# An antibody Fv against a clostridial DUF3870 domain-containing protein

Target sequence: MKRMDGRILVGGSAKPPKEVTVYQTMTVQLLIDTETNCIVETNFNLLSPLTQACLEELVNGYCLNDSLEPLFKEIKEKICLSTTGALIRAIKNAVERYKERALNLD

Starting Fv: VH: EVQLVESGGGLVQPGGSLRLSCAASGFTFDDDYTHWVRQAPGKGLEWVAYIDPYDGYTDYADSVKGRFTISADTSKNTAYLQMNSLRAEDTAVYYCAREDDDGDDDYDYVLAYWGQGTLVTVSS VL: DIQMTQSPSSLSASVGDRVTITCRASQDIEKKVAWYQQKPGKAPKLLIYSASSLQSGVPSRFSGSGSGTDFTLTISSLQPEDFATYYCQQNKRRRFTFGQGTKVEIK

The two are predicted to dock like this:
């Protein structure tokens, strides 16, 4: 099965807090299965492989048919970084793009 | 002081084209999303389009999709709305407006800053 | 898209009156509603976001409430500068939709 079969890649971005200087923009890419509306793979523009791995565990497999609030609550509880808010906003922005393109979420 | 100034409105025939400009001062376009919102004479507000400042992603209301193009030139701190195949129902005051993401936990998409609008009249 | 239905379409009131405007969303939008004030010939001005949060510089006589599908804007004691048209807006999606507006006029 090829990576892109029945899937689309969407991106989203958000500005980190101004005291964060190592990132100009926080970005996420979500590979989403268009039949199930579930996130298959997630990538962030992060310097830390540990942070990336932790976020993948929380985000991969999440289905967008449901509200995102449980996902965001879990991220806030488990990912305690100055960038956590920006990561959440980047995910929101990526999901918004998916909903705009998807035929069965609205 | 944060300001948005629209220009480029005027009288145009049906089927014609017009380009609106939204010049920003007191902030840069790569800070937050820019929107166009229009208001037909005596009517309510209608969202038209937005542009993502970070990678140029856009979306449009169904009523204008395929005819209007939003764009930005960050070197001029200016957004544009290219309007093609204009119809009488496109007659409106066109506002540019801007989000103000305060970076909080549950950011709401709100239009905190508005220009004063530019009138587009589409008439034979 | 999410429809916003606003009522009444107009009302007449006197200075000092309590004014209530309602807005109903076609689906659950949580607290993702904003309220705007617009005077003739002017751009809209943001009053309320997140259903009940007051924008900076907005007088405390303005308040908002609601969650889910039903939302209310209240002006506790109407002032002469409050005669305007008011709009609700859903912002659960960035494809914004607005109520049709409520014109508040002098009685």

The site was largely helical and highly charged, running from R89 to E100, with S13 and K15 alongside. Binder residues are marked HC (heavy chain) or LC (light chain), and unmarked residues belong to the target. Numbering is sequential along each chain and follows no antibody scheme.

All structures and outcomes here were predicted by a model, not measured. Each variant was compared with the parent sequence, meaning the best design up to that point.

## The loops facing the charged helix

The first variant combined HC Y57L and HC G103P. The tyrosine had rested on R97 and hydrogen-bonded to E100, while the glycine had made a backbone hydrogen bond to R89. Predicted binding dropped sharply, and no reliable complex emerged. Losing the ring or stiffening CDR-H3 could each have been responsible.

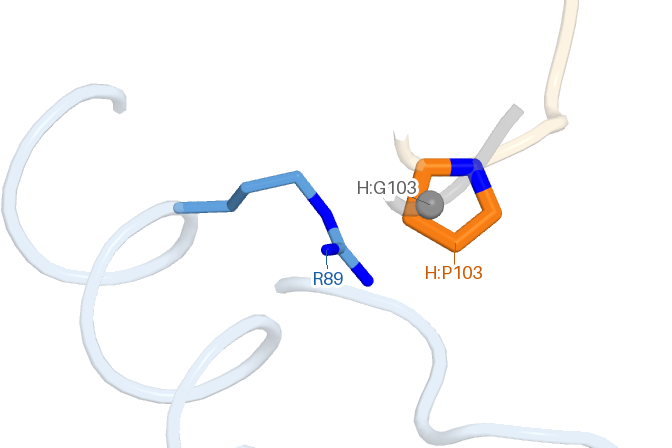
HC G103P near R89, overlaid on the parent pose, with the old residue gray, the new one orange and the target blue. Only one of the repeated predictions is pictured each time, with dashes for its possible hydrogen bonds; the description keeps to bonds found in a majority of the models.

LC R95P replaced a CDR-L3 arginine that only grazed E96 and E100. The mutation was predicted to weaken binding greatly, leaving the Fv's placement uncertain. With so little direct contact to lose, proline may have distorted the loop or removed a useful charge near the glutamates.

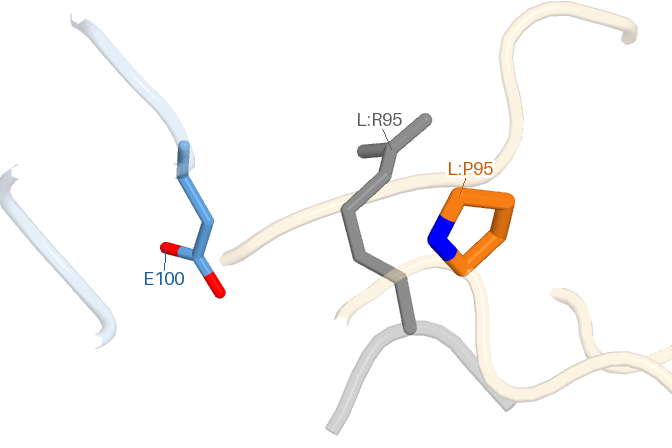
LC R95P near E100, overlaid on the parent pose.

HC Y33N and HC Y57F together altered the tyrosine lying against N93 and the one touching R97 and E100. In the model, the pair seemed to hurt binding badly. No dependable pose showed whether the lost ring or the lost hydroxyl mattered more.

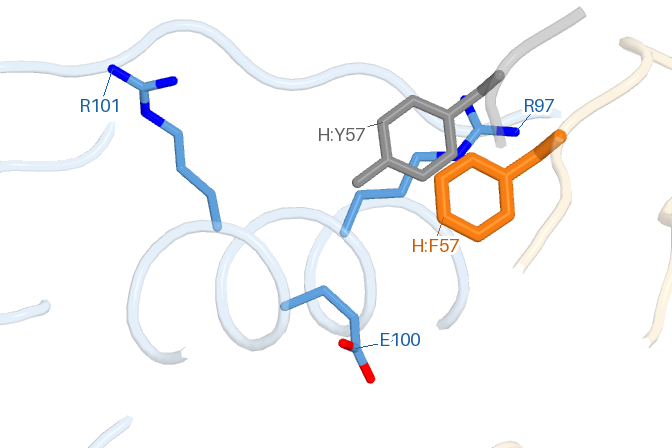
HC Y57F with R97, E100 and R101.

LC F96R changed a residue with no stable target contact. The prediction was a worse binder, without a settled pose. The phenylalanine may have supported the loops from within the Fv, where a charge would be hard to accommodate.

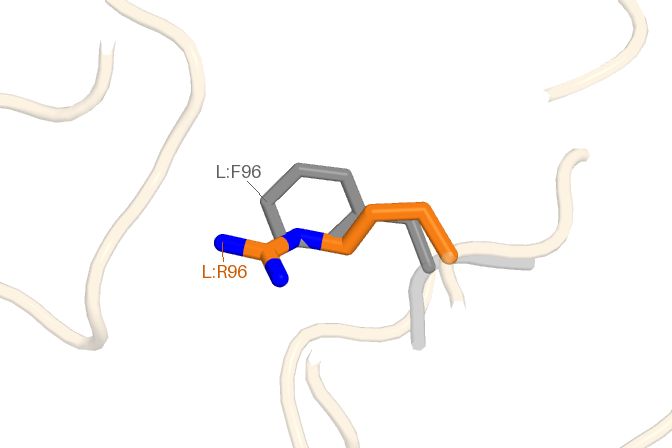
LC F96R, with no target residue close enough to show.

HC Y109F was paired with LC R94L. The tyrosine had brushed K92, N93 and E96, while the arginine had hydrogen-bonded to N93 and held E96 through packing and a backbone hydrogen bond. Computed binding fell, and the complex was poorly defined. Both mutations removed polar groups, but their effects could not be separated.

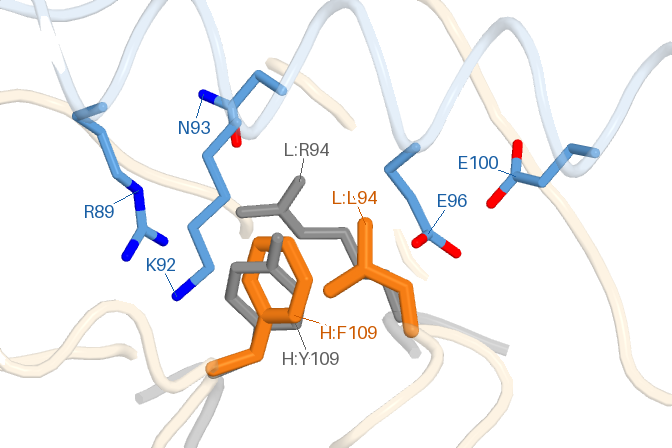
HC Y109F and LC R94L with R89, K92, N93, E96 and E100.

## CDR-H2 opposite R97 and E100

HC D59L, still made on the starting Fv, replaced an aspartate pressed against the similarly negative E100. It was predicted to strengthen binding, and this variant became the parent sequence. Leucine lay against E100 and L103, and HC Y109 gained packing with E96. The likely benefit was an exchange of charge repulsion for nonpolar contact.

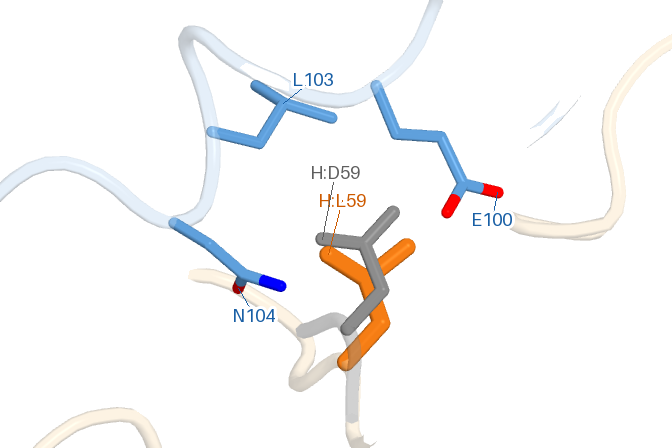
HC D59L with E100, L103 and N104.

HC Y57L and HC Y109N came next. In the new parent sequence, HC Y57 lay on R97 and hydrogen-bonded to N104, while HC Y109 bonded to the K92 backbone and touched E96. The pair appeared to hurt modelled binding. Leucine still reached R97, but asparagine scarcely met E96, and HC Y50 lost hold of E100. New salt bridges from LC R93 and LC R94 apparently did not compensate.

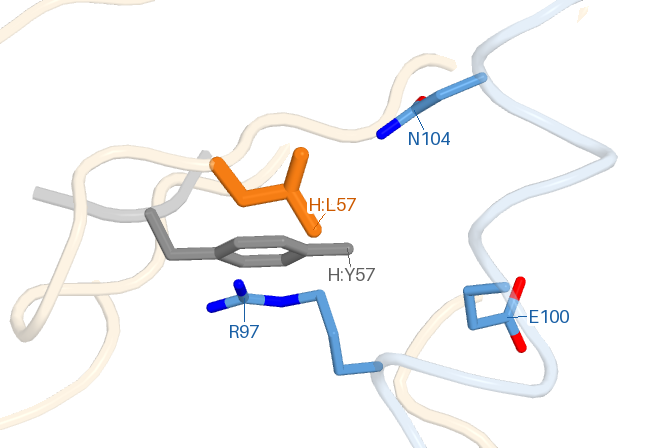
HC Y57L with R97, E100 and N104.

HC Y57R changed the same tyrosine, beside R97 and N104, on its own. The result was a weaker predicted binder. Arginine kept contact with R97 but lost the bond to N104, and HC Y33 left N93. Placing two positive charges together was probably less favorable than laying an aromatic ring against R97.

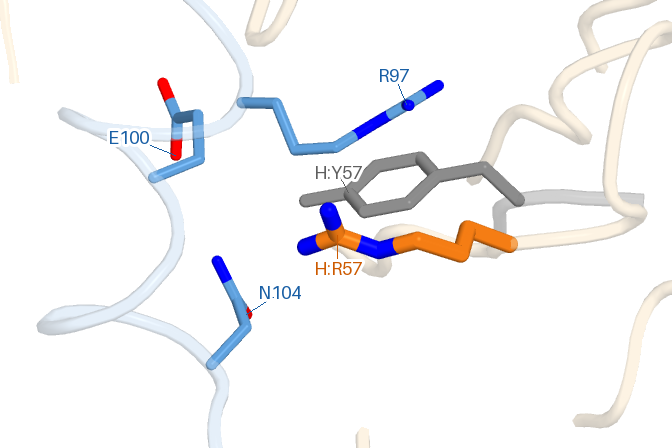
HC Y57R with R97, E100 and N104.

HC D30Y and HC D55T removed two aspartates, the first barely reaching K15 and the second salt-bridged to R97. Expected binding dropped steeply, with no trustworthy pose. The lost salt bridge was a plausible cause, although the added tyrosine could not be excluded.

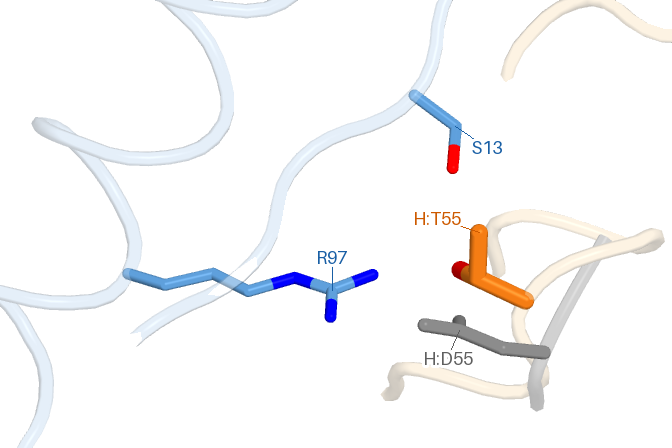
HC D55T near S13 and R97, overlaid on the parent pose.

## Heavy-chain rings around K92 and N93

HC Y107W and HC Y109W enlarged two CDR-H3 rings. The first tyrosine had no persistent contact in the parent sequence, and the second engaged E96 and the K92 backbone. The pair was predicted to strengthen binding greatly, and both were carried forward.

HC W107 packed against E69, F72 and I88, hydrogen-bonded to E69 and made a backbone hydrogen bond to K92. HC W109 lay on K92 and E96. An indole offers a broad nonpolar face and a hydrogen-bond donor, which probably suited this mixed patch. Most new contacts came from HC W107, but neither mutation was tested alone.

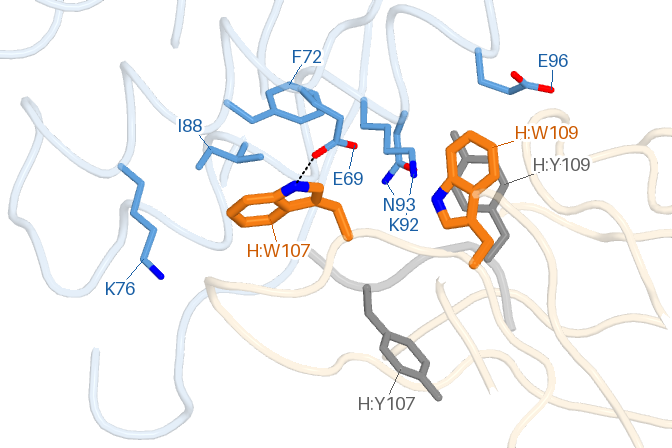
HC Y107W and HC Y109W with E69, F72, I88, K92 and E96.

HC Y33F took the hydroxyl from the ring resting on N93. It seemed not to matter for predicted binding and was not retained. Phenylalanine touched N93 only lightly, and HC Y54 lost its packing with K15. The hydroxyl therefore appeared dispensable.

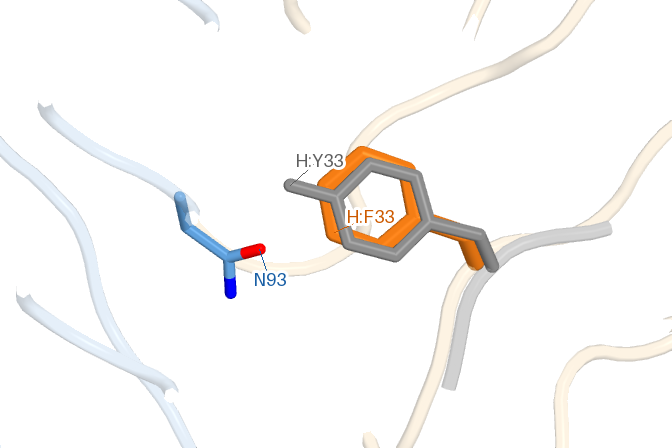
HC Y33F beside N93.

## CDR-L3 opposite E96

LC R94Y replaced the arginine that hydrogen-bonded to N93 and engaged E96. The model returned a far worse binder. Tyrosine made the same kinds of contact, so these did not explain the loss, and heavy-chain contacts were both gained and lost. The missing positive charge near E96 may have contributed.

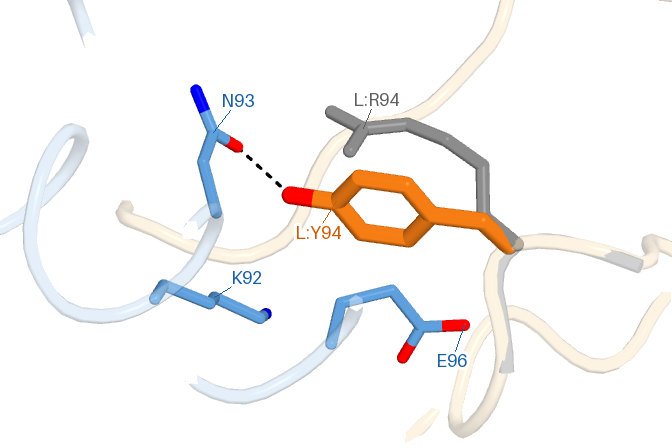
LC R94Y with K92, N93 and E96.

LC R93K altered an arginine that lay against E96 and K99 and formed a salt bridge with E96. Predicted binding fell sharply. Lysine merely skimmed E96, E100 and L103. Although LC R95 gained a salt bridge to E100, the links from LC E30 to S67 and LC K32 to E69 disappeared. Charge alone was apparently insufficient here.

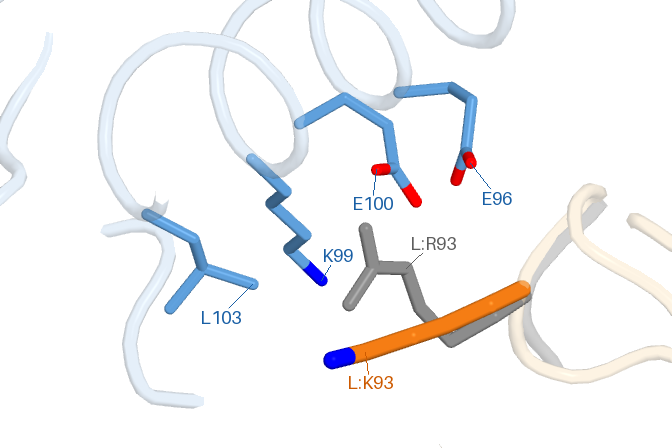
LC R93K with E96, K99, E100 and L103.

LC R93H put histidine in that same position beside E96 and K99. It was predicted to weaken binding, though less severely. Histidine packed against E96 and hydrogen-bonded to it, but lacked the salt bridge and the K99 contact. Together, the two variants suggested that arginine's reach and flat, charged head both mattered.

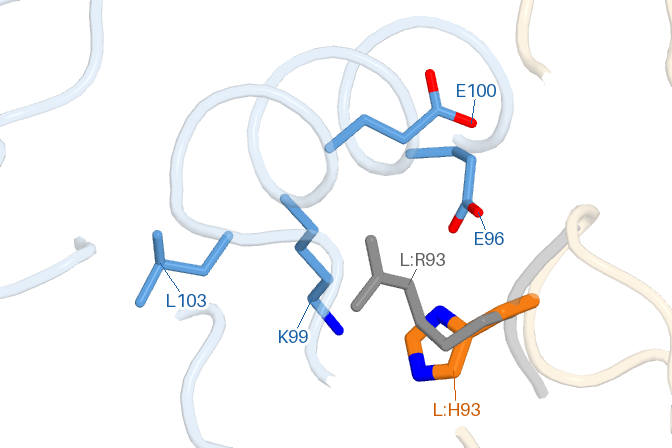
LC R93H with E96, K99, E100 and L103.

## The heavy-chain edge from E100 to K15

HC Y57F and HC L59P changed residues that now rested on R97 and E100, respectively. The pair seemed to help computed binding and entered the parent sequence. Phenylalanine covered both R97 and E100, proline kept the E100 contact, and LC R95 gained packing and a salt bridge with E100. A small adjustment of CDR-H2 may have improved the fit, though neither mutation could be credited alone. The result also suggested that HC Y33N had been the costly partner in the earlier HC Y57F variant.

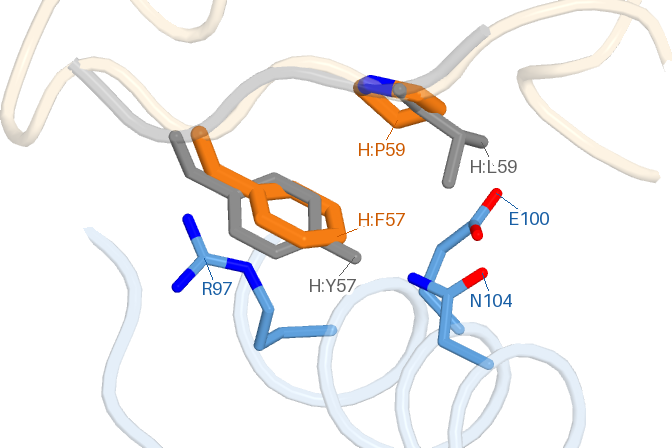
HC Y57F and HC L59P with R97, E100 and N104.

HC Y33R and HC Y54R replaced two rings with arginines. The first had lain on N93, and the second had covered S13, A14, K15 and T25 while hydrogen-bonding to the K15 backbone. The prediction was a much worse binder with no clear docking position. Lost ring packing and added positive charge near K15 and R97 were both plausible causes.

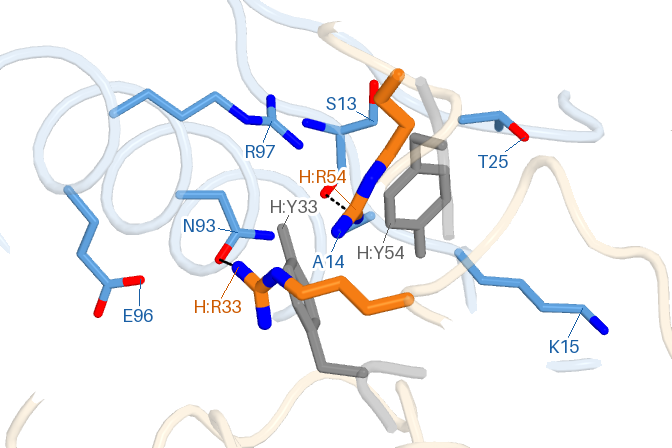
HC Y33R and HC Y54R with S13, A14, K15, T25, N93 and R97.

## The interface as a whole

The best design carried HC Y57F, HC D59P (by way of leucine), HC Y107W and HC Y109W. It was predicted to bind far better than the starting Fv, with a confidently modelled interface.

Final Fv: VH: EVQLVESGGGLVQPGGSLRLSCAASGFTFDDDYTHWVRQAPGKGLEWVAYIDPYDGFTPYADSVKGRFTISADTSKNTAYLQMNSLRAEDTAVYYCAREDDDGDDDWDWVLAYWGQGTLVTVSS VL: DIQMTQSPSSLSASVGDRVTITCRASQDIEKKVAWYQQKPGKAPKLLIYSASSLQSGVPSRFSGSGSGTDFTLTISSLQPEDFATYYCQQNKRRRFTFGQGTKVEIK

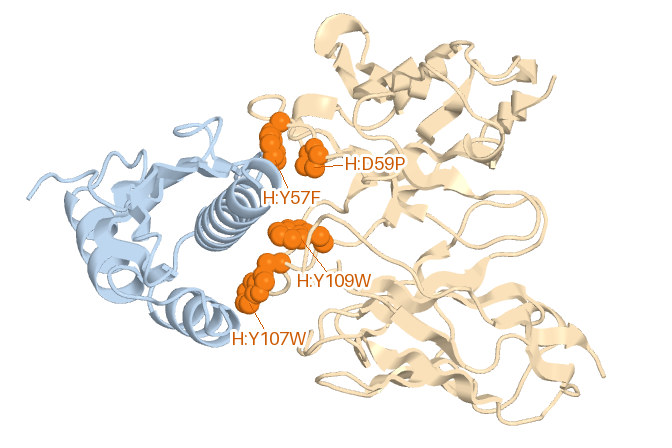
The final complex, with the target pale blue, the binder pale orange and the mutated side chains as orange spheres.

The predictions favored aromatic packing framed by complementary charges. Tryptophans at HC 107 and HC 109 together covered the surface from E69, F72 and I88 across to K92 and E96. Rings were also favored at HC 33 and HC 57, where the hydroxyl appeared optional, while HC Y54 covered the patch around K15. An uncharged residue at HC 59 suited E100. HC D52 and HC D55 paired with R97, and the arginines at LC 93 to 95 engaged N93, E96 and E100.

The predictions argued against like charges beside R97 or E100, against a charge in place of LC F96, and against replacing the CDR-L3 arginines, even with lysine at LC 93. Variants that removed interface rings also fared poorly, though most carried a second mutation. Proline depended on its setting: it was accommodated at HC 59, but variants carrying it at HC 103 or LC 95 were predicted to bind far more weakly.